# A minibinder for the glycine cleavage system H protein of Nannocystis

Target, the Nannocystis H protein: MPGYSMSDYPTDLRYTKDHIWVRVTGARWRVGLTSFFAAQLSDVVFVKLPETGKAFATGDAFGLVESVKTVQDLFMPASGTTVALNEDVCDEPELVNTDPYGDGWFVEITPRDASELNSLMDARAYEAYVKSEE

Starting binder: SNEETIEELRKLGLDEQKAEIRKLVLELMEEIGGYRAMIAFYEERGMDYEKLYAEMMNKFELVPMLFALMREAKRALQ

Backbone model:
């Protein structure tokens, strides 16, 4: 077993096929875009996020990002209600590219059913998924 | 010019700069969306969209300049 994995994807996160990561922090799930997908978008110039207190179903578009290349919807990784939004990323969109797993997060939600986490990929599964799509 | 727009914004107080930048970014992104739609319409019909693309790119150029000014204003308020 490798104790010194050089994974590009943090192992404490869960991932979706829409390239969204989830970090569980107590009762809240933090949501952001993976480094892989941020690189594919190139420089992000605009981020639009929902208000807090809004309920979304799994797979709903909750916001969007824009780059020169494209406009990309952001898809909710699980059913839940927004309880925080990252105003800093709206004022500094390049954080999506420069710090995708840190300051580049989008929203936090309170999930409706925490067991939905079990449907998400771990880092190893996500890495395999990304490679299969190349 | 985009540089003139930035210099006019710098004359405002820092809180007012931030508010005006947010407003202008929203307006620019709406305009850019209009250009994207018009370019797609022209492209589908084999029409020349070079001028529209250049106009859109000029607006895209201003967006990161506005966010650079936003970061500058936020740091000055710390």
């Amino acid at each position: 077993m490798p104790g010194y994995s050089m994974s590009d994807y943090p192992t404490d996160l869960r991932y979706t096929k829409d390239h969204i990561w989830v970090r569980v922090t107590g009762a809240r799930w933090r949501v952001g875009l993976t480094s892989f997908f941020a690189a594919q978008l190139s420089d992000v110039v605009f981020v639009k996020l929902p208000e807090t207190g809004k309920a979304f179903a799994t797979g709903d578009a909750f916001g969007l990002v824009e780059s020169v290349k494209t406009v990309q919807d952001l898809f909710m990784p699980a059913s839940g209600t927004t309880v925080a939004l990252n105003e800093d990323v709206c004022d500094e969109p390049e954080l999506v590219n420069t710090d995708p797993y840190g300051d580049g997060w989008f929203v936090e939600i309170t999930p409706r059913d925490a067991s939905e986490l079990n449907s998400l990929m771990d880092a190893r599964a996500y890495e395999a998924y990304v490679k299969s799509e190349e | 010019s985009n540089e003139e727009t930035i210099e006019e914004l710098r004359k405002l107080g820092l809180d007012e700069q931030k508010a005006e930048i947010r407003k202008l970014v929203l307006e620019l992104m709406e305009e850019i969306g209009g250009y994207r739609a018009m370019i797609a319409f022209y492209e589908e019909r084999g029409m020349d969209y070079e001028k529209l693309y250049a106009e859109m790119m000029n607006k895209f150029e201003l967006v990161p300049m506005l966010f650079a000014l936003m970061r500058e204003a936020k740091r000055a308020l710390q």

All structures and effects described here came from computation, not from experiment.

## Round 1: R to K at position 71

With R to K at position 71, the binder ranked far lower. Its R71, in helix 3, had packed against target E92 and formed a salt bridge with E94. Lysine kept the charge, yet no reliable complex was predicted, suggesting that arginine's reach or broad guanidinium group mattered.

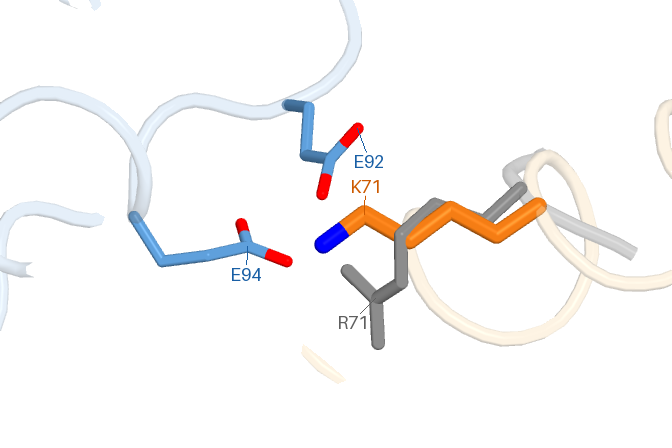
R to K at binder position 71, overlaid on the earlier pose, with the old side chain gray, the new one orange, and target E92 and E94 blue. In every panel, a dashed line is a polar contact in that particular model; the text counts only contacts that most of the models share.

## Round 2: R to N at position 36, R to W at position 71

Changing R to N at position 36 and R to W at position 71 made binding far less likely, by the model. Binder R36, in helix 2, had paired with target E66, hydrogen-bonded to the S67 backbone and rested against V71. Both changes removed a salt-bridging charge, so the uncertain docking that followed could not be assigned to either alone.

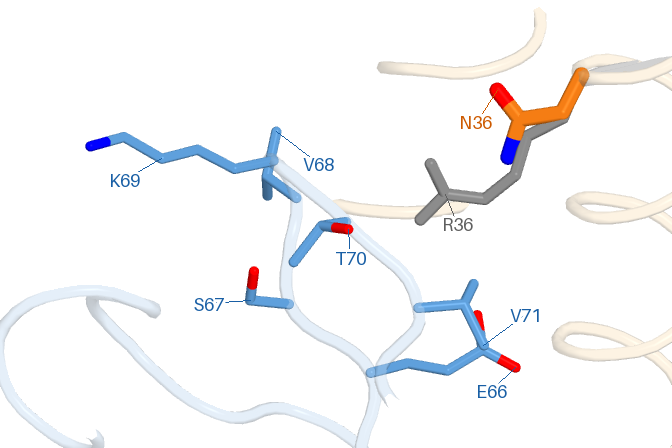
R to N at position 36, overlaid on the earlier pose, near target E66 through V71.

## Round 3: V to S at position 63

V to S at position 63 came out far behind in the prediction. The binder's valine, in helix 3, had packed against V45 on a target strand. Small, polar serine probably covered that nonpolar group poorly, and the model found no convincing placement.

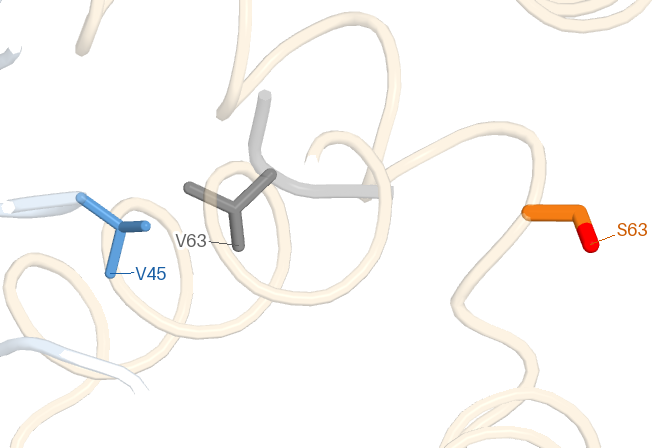
V to S at position 63, overlaid on the earlier pose, beside target V45.

## Round 4: M to F at position 29

The modelled interface deteriorated sharply with M to F at position 29. Binder M29, in helix 2, had lain against target F46 and E66. A rigid ring may not have fitted where flexible methionine did; no dependable binding mode emerged.

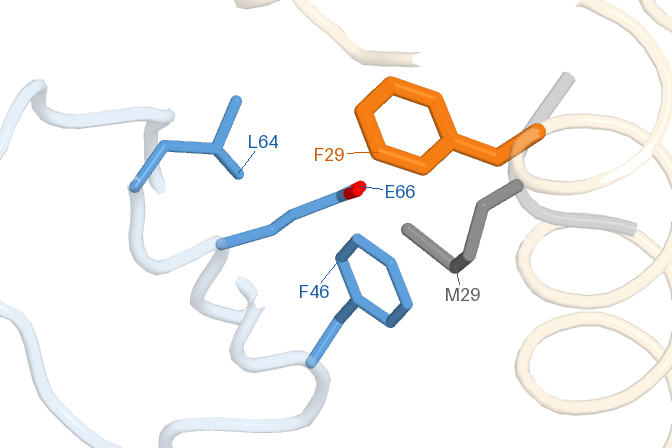
M to F at position 29, with target F46, L64 and E66.

## Round 5: R to F at position 36

R to F at position 36 ranked far lower. Phenylalanine could supply neither the salt bridge to target E66 nor the hydrogen bond to S67, and the docking became uncertain. Made alone, this change pointed to a need for arginine's polar tip.

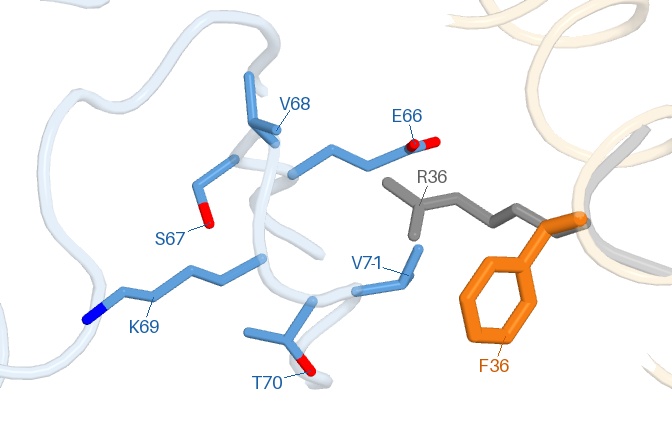
R to F at position 36, overlaid on the earlier pose, near target E66 through V71.

## Round 6: D to E at position 15, L to E at position 26

With D to E at position 15 and L to E at position 26, both in helix 2, the modelled interface improved, and the pair entered the baseline. Position 15 had no lasting target contact before or after. Binder L26 had packed on target F46, whereas E26 formed a salt bridge with K48 on the same strand. That pairing was the likelier cause, though neither change was tested alone.

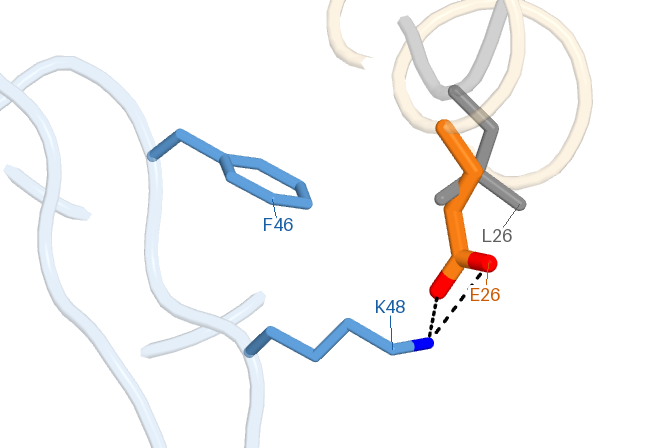
L to E at position 26, with target F46 and K48.

## Round 7: R to F at position 22

R to F at position 22 left the binder far less likely to bind, by the model. Its R22, in helix 2, had formed a salt bridge with D91 on a target helix. A neutral ring could not balance that acid, which may explain why no trustworthy complex appeared.

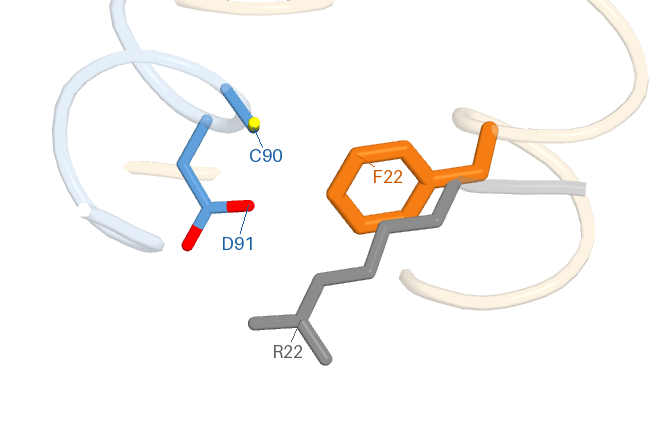
R to F at position 22, with target C90 and D91.

## Round 8: M to W at position 29

M to W at position 29 fell far behind the baseline in the prediction. Like phenylalanine, tryptophan gave no credible docking, strengthening the inference that the space beside target F46 and E66 suited a slender, adaptable chain.

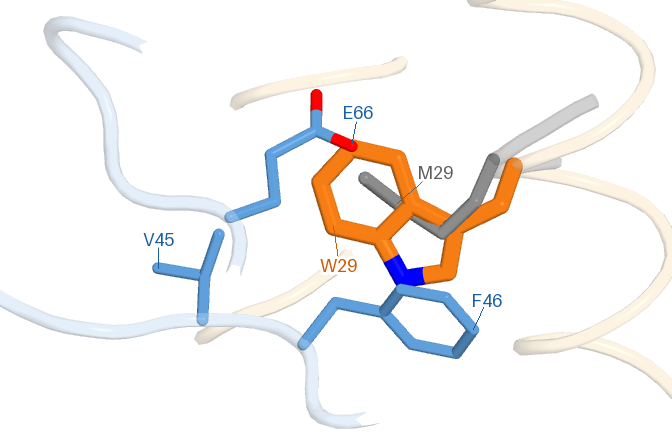
M to W at position 29, with target V45, F46 and E66.

## Round 9: E to D at position 26

E to D at position 26 ranked far lower. One methylene shorter, aspartate lost the salt bridge to target K48 and only grazed F46, so it apparently reached neither partner well. Binder R36 also lost a hydrogen bond to the target V68 backbone. Added packing of binder V63 on V45 and R71 on E94 did not compensate.

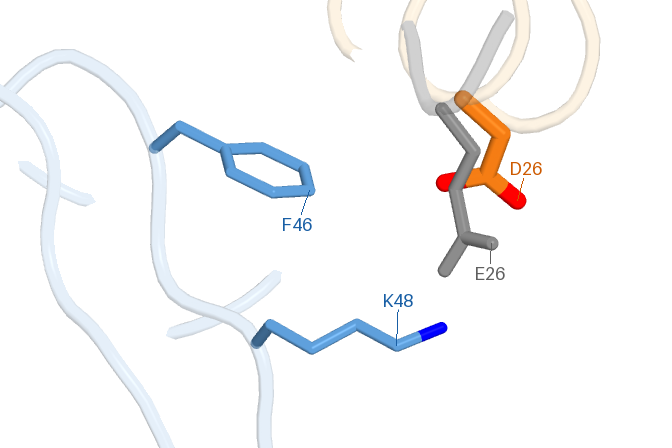
E to D at position 26, with target F46 and K48.

## Round 10: V to Y at position 63

After V to Y at position 63, the modelled interface deteriorated severely. Binder V63 had only brushed target V45 in this baseline, yet tyrosine left the complex poorly defined. Together with the serine result, this suggested a site for something compact and nonpolar.

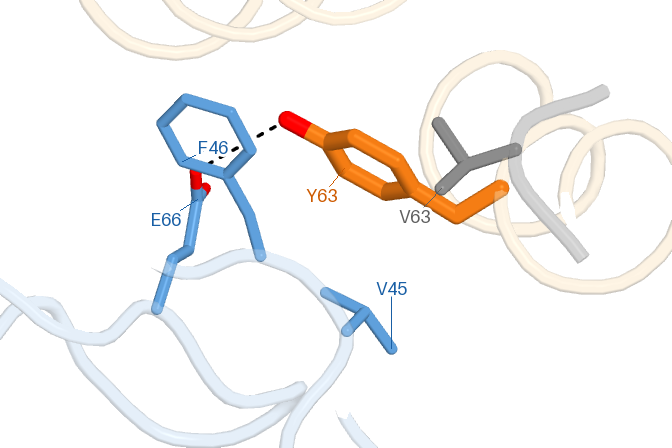
V to Y at position 63, with target V45, F46 and E66.

## Round 11: P to M at position 64

P to M at position 64 came out far ahead in the prediction and joined the baseline. The binder's proline had made no persistent target contact, and methionine only lightly touched target V45 and V68, too little to explain the gain. Removing proline, which lacks a backbone NH, may have steadied helix 3.

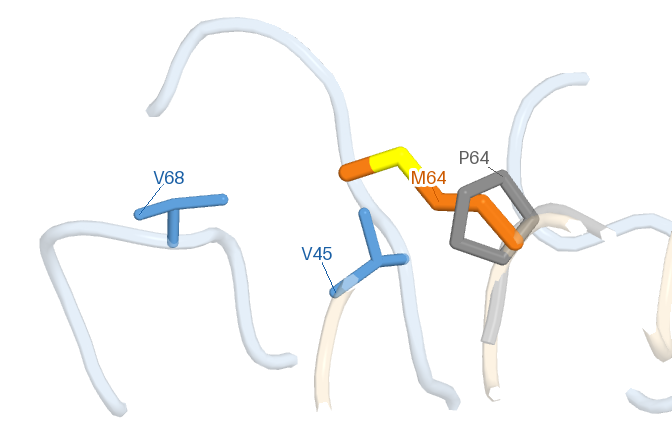
P to M at position 64, with target V45 and V68.

## Round 12: F to N at position 67

F to N at position 67 made the binder more likely to bind, by the model, and was carried forward. Its F67, in helix 3, had packed on target D91 and P93. Asparagine kept the P93 contact and hydrogen-bonded to the V45 backbone. Binder V63 and M64 now packed on V45, and R36 on E66, suggesting that the smaller residue allowed a closer fit.

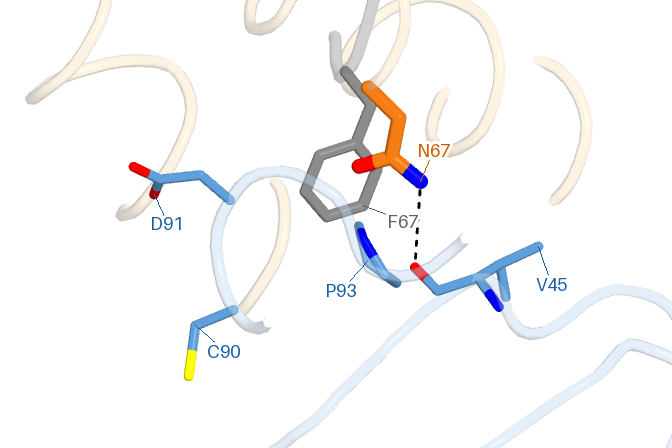
F to N at position 67, with target V45, C90, D91 and P93.

## Round 13: F to W at position 60

F to W at position 60 ranked lower. Binder F60, in helix 3, had packed against target V45 and the loop residue V68. Tryptophan kept these contacts and added S67, but binder R36 stopped packing on E66 and V63 on V45. The larger ring perhaps held its neighbours away.

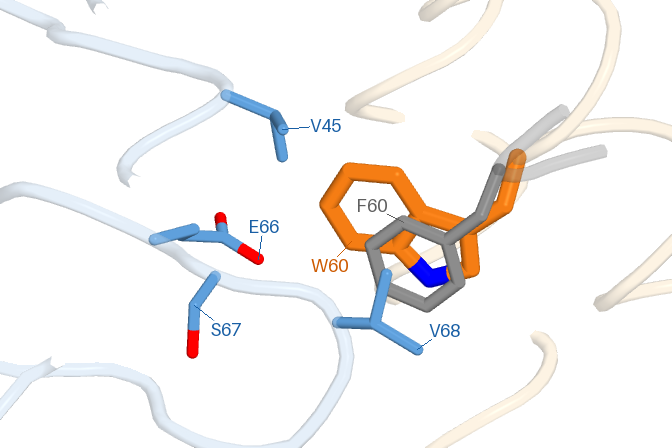
F to W at position 60, with target V45, E66, S67 and V68.

## Round 14: F to P at position 60

With F to P at position 60, binding became far less likely, by the model, and no firm placement was found. Proline removed the ring covering target V45 and V68 and may also have distorted the binder's helix.

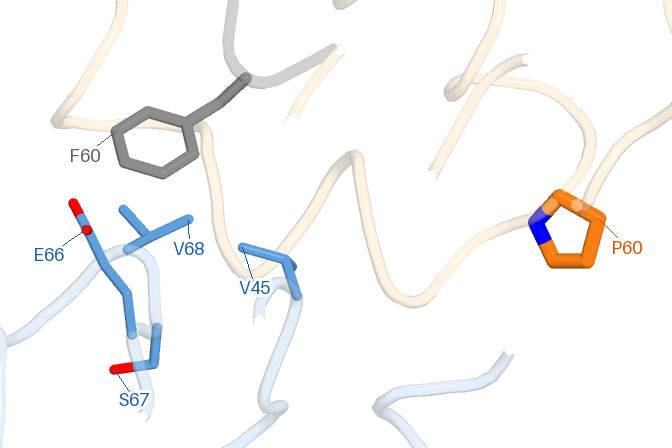
F to P at position 60, overlaid on the earlier pose, with target V45, E66, S67 and V68.

## Round 15: M to L at position 64, M to Y at position 70

M to L at position 64 with M to Y at position 70 came out far behind in the prediction. Leucine still packed on target V45, and tyrosine added a hydrogen bond to methionine's packing on target D91. However, binder R36 lost its bond to the V68 backbone, N67 its packing on P93, and K74 its packing on D91. Either change in helix 3 could have shifted the fit.

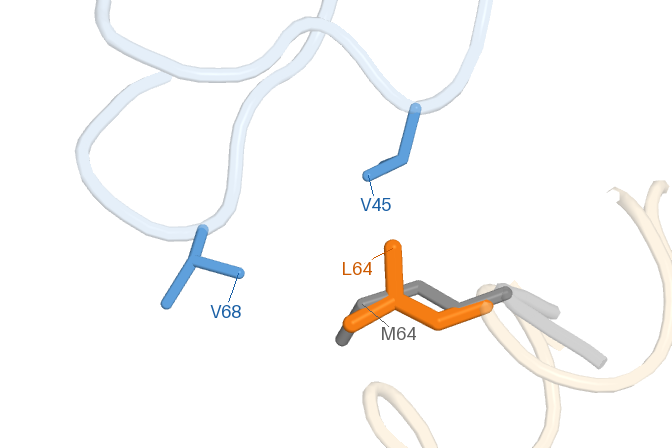
M to L at position 64, with target V45 and V68.

## Round 16: R to M at position 36, V to P at position 63

The modelled interface deteriorated greatly with R to M at position 36 and V to P at position 63. Methionine lay against target K69 and T70, without arginine's salt bridge and backbone bonds, while proline scarcely met V45. Binder M57 lost its packing on V68, and M64 on V45. New contacts from binder M29 to V45 and the G33 backbone to E66 did not offset this, and the two changes could not be separated.

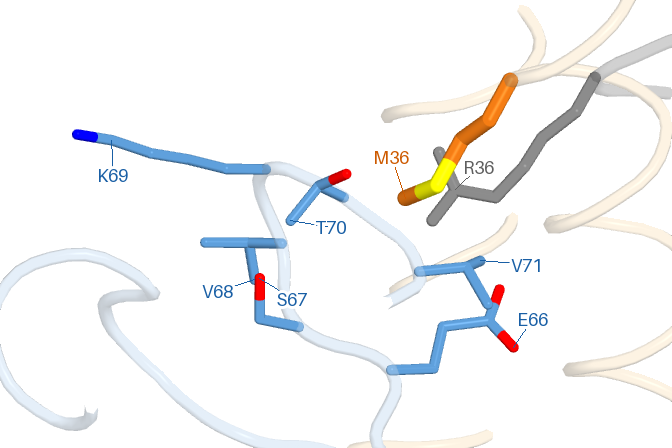
R to M at position 36, with target E66 through V71.

## Round 17: R to Q at position 36, N to Y at position 67

R to Q at position 36 plus N to Y at position 67 ranked far lower. Glutamine hardly reached target E66. Tyrosine kept the V45 backbone bond and packed on V45, D91 and P93, but binder V63, R71 and K74 lost packing on V45, E94 and E92, respectively. The missing arginine, the added bulk or both may have been responsible.

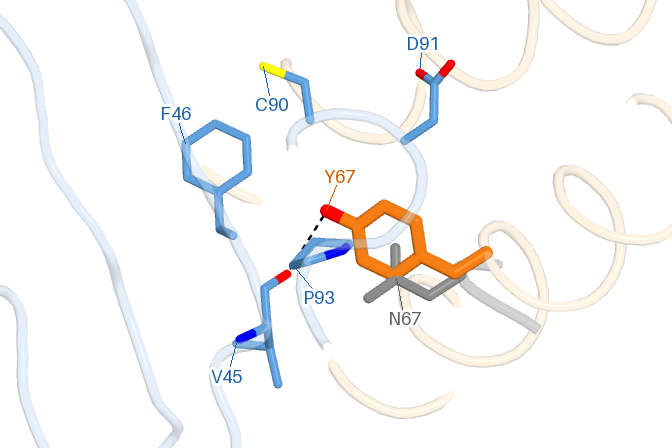
N to Y at position 67, with target V45, F46, C90, D91 and P93.

## Round 18: K to R at position 74

K to R at position 74 ranked about level, and the baseline kept lysine. From helix 3, either residue formed salt bridges with target D88, D91 and E92; arginine added packing on D88. This acidic cluster seemed to accept either long cation.

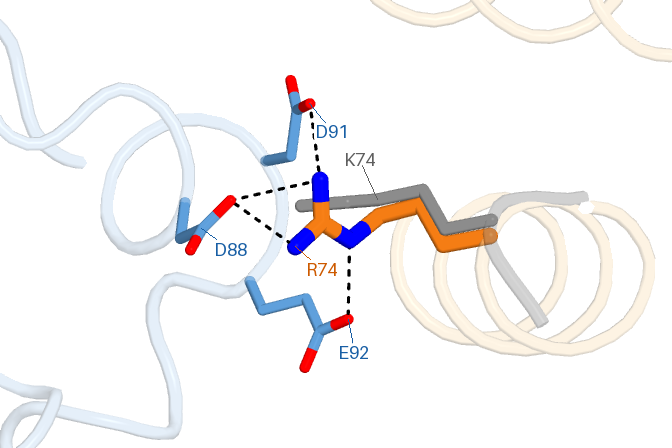
K to R at position 74, with target D88, D91 and E92.

## Round 19: I to F at position 32

I to F at position 32 finished far behind in the prediction. Binder I32, in helix 2, had just skimmed target E66. Phenylalanine packed against it, but binder R36 lost its own packing there and its bond to the V68 backbone. The ring probably crowded the arginine.

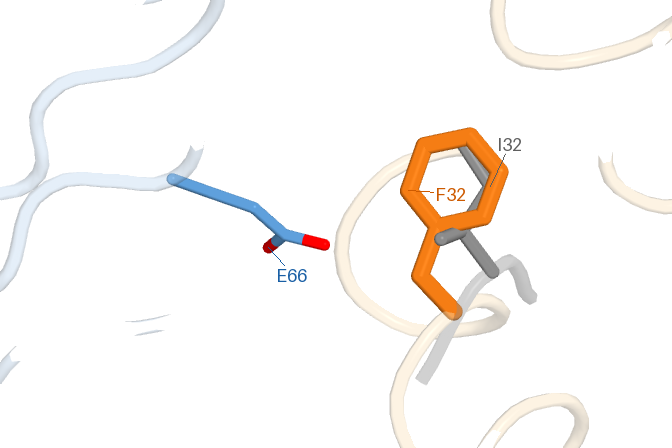
I to F at position 32, with target E66.

## What the predictions favor

The best design came from round 12 and carried E15, E26, M64 and N67. It ranked far above the start, with a confidently modelled interface.

Final binder: SNEETIEELRKLGLEEQKAEIRKLVEELMEEIGGYRAMIAFYEERGMDYEKLYAEMMNKFELVMMLNALMREAKRALQ

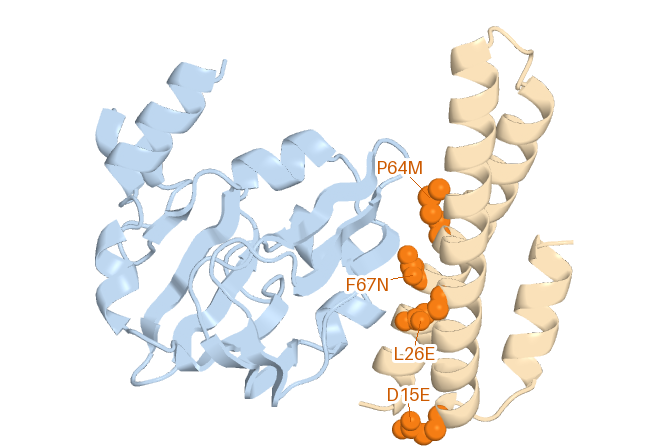
The final complex, with the target pale blue, the binder pale orange and the changed side chains as orange spheres.

The predictions favored long, positively charged side chains facing the target's acids: binder R22 at D91, R71 at E94, and lysine or arginine at position 74 against D88, D91 and E92. Binder R36 joined a salt bridge to E66 with hydrogen bonds to the S67 and V68 backbone, and every variant lacking it ranked far lower. Target K48 was best met by glutamate at position 26.

Nonpolar contacts called for a close fit. Binder V25 and flexible M29 covered target F46, while M57, F60, compact V63 and M64 covered the patch formed by V45 and V68. Binder M70 rested on D91, and a small amide at position 67 reached the V45 backbone.

The predictions argued against aromatic rings at binder positions 22, 29, 32, 36 and 63, tryptophan at 60, serine at 63, proline in this stretch of helix 3, and shorter charged residues at 26 and 71. A bulkier residue that gained contacts of its own often cost its neighbours theirs.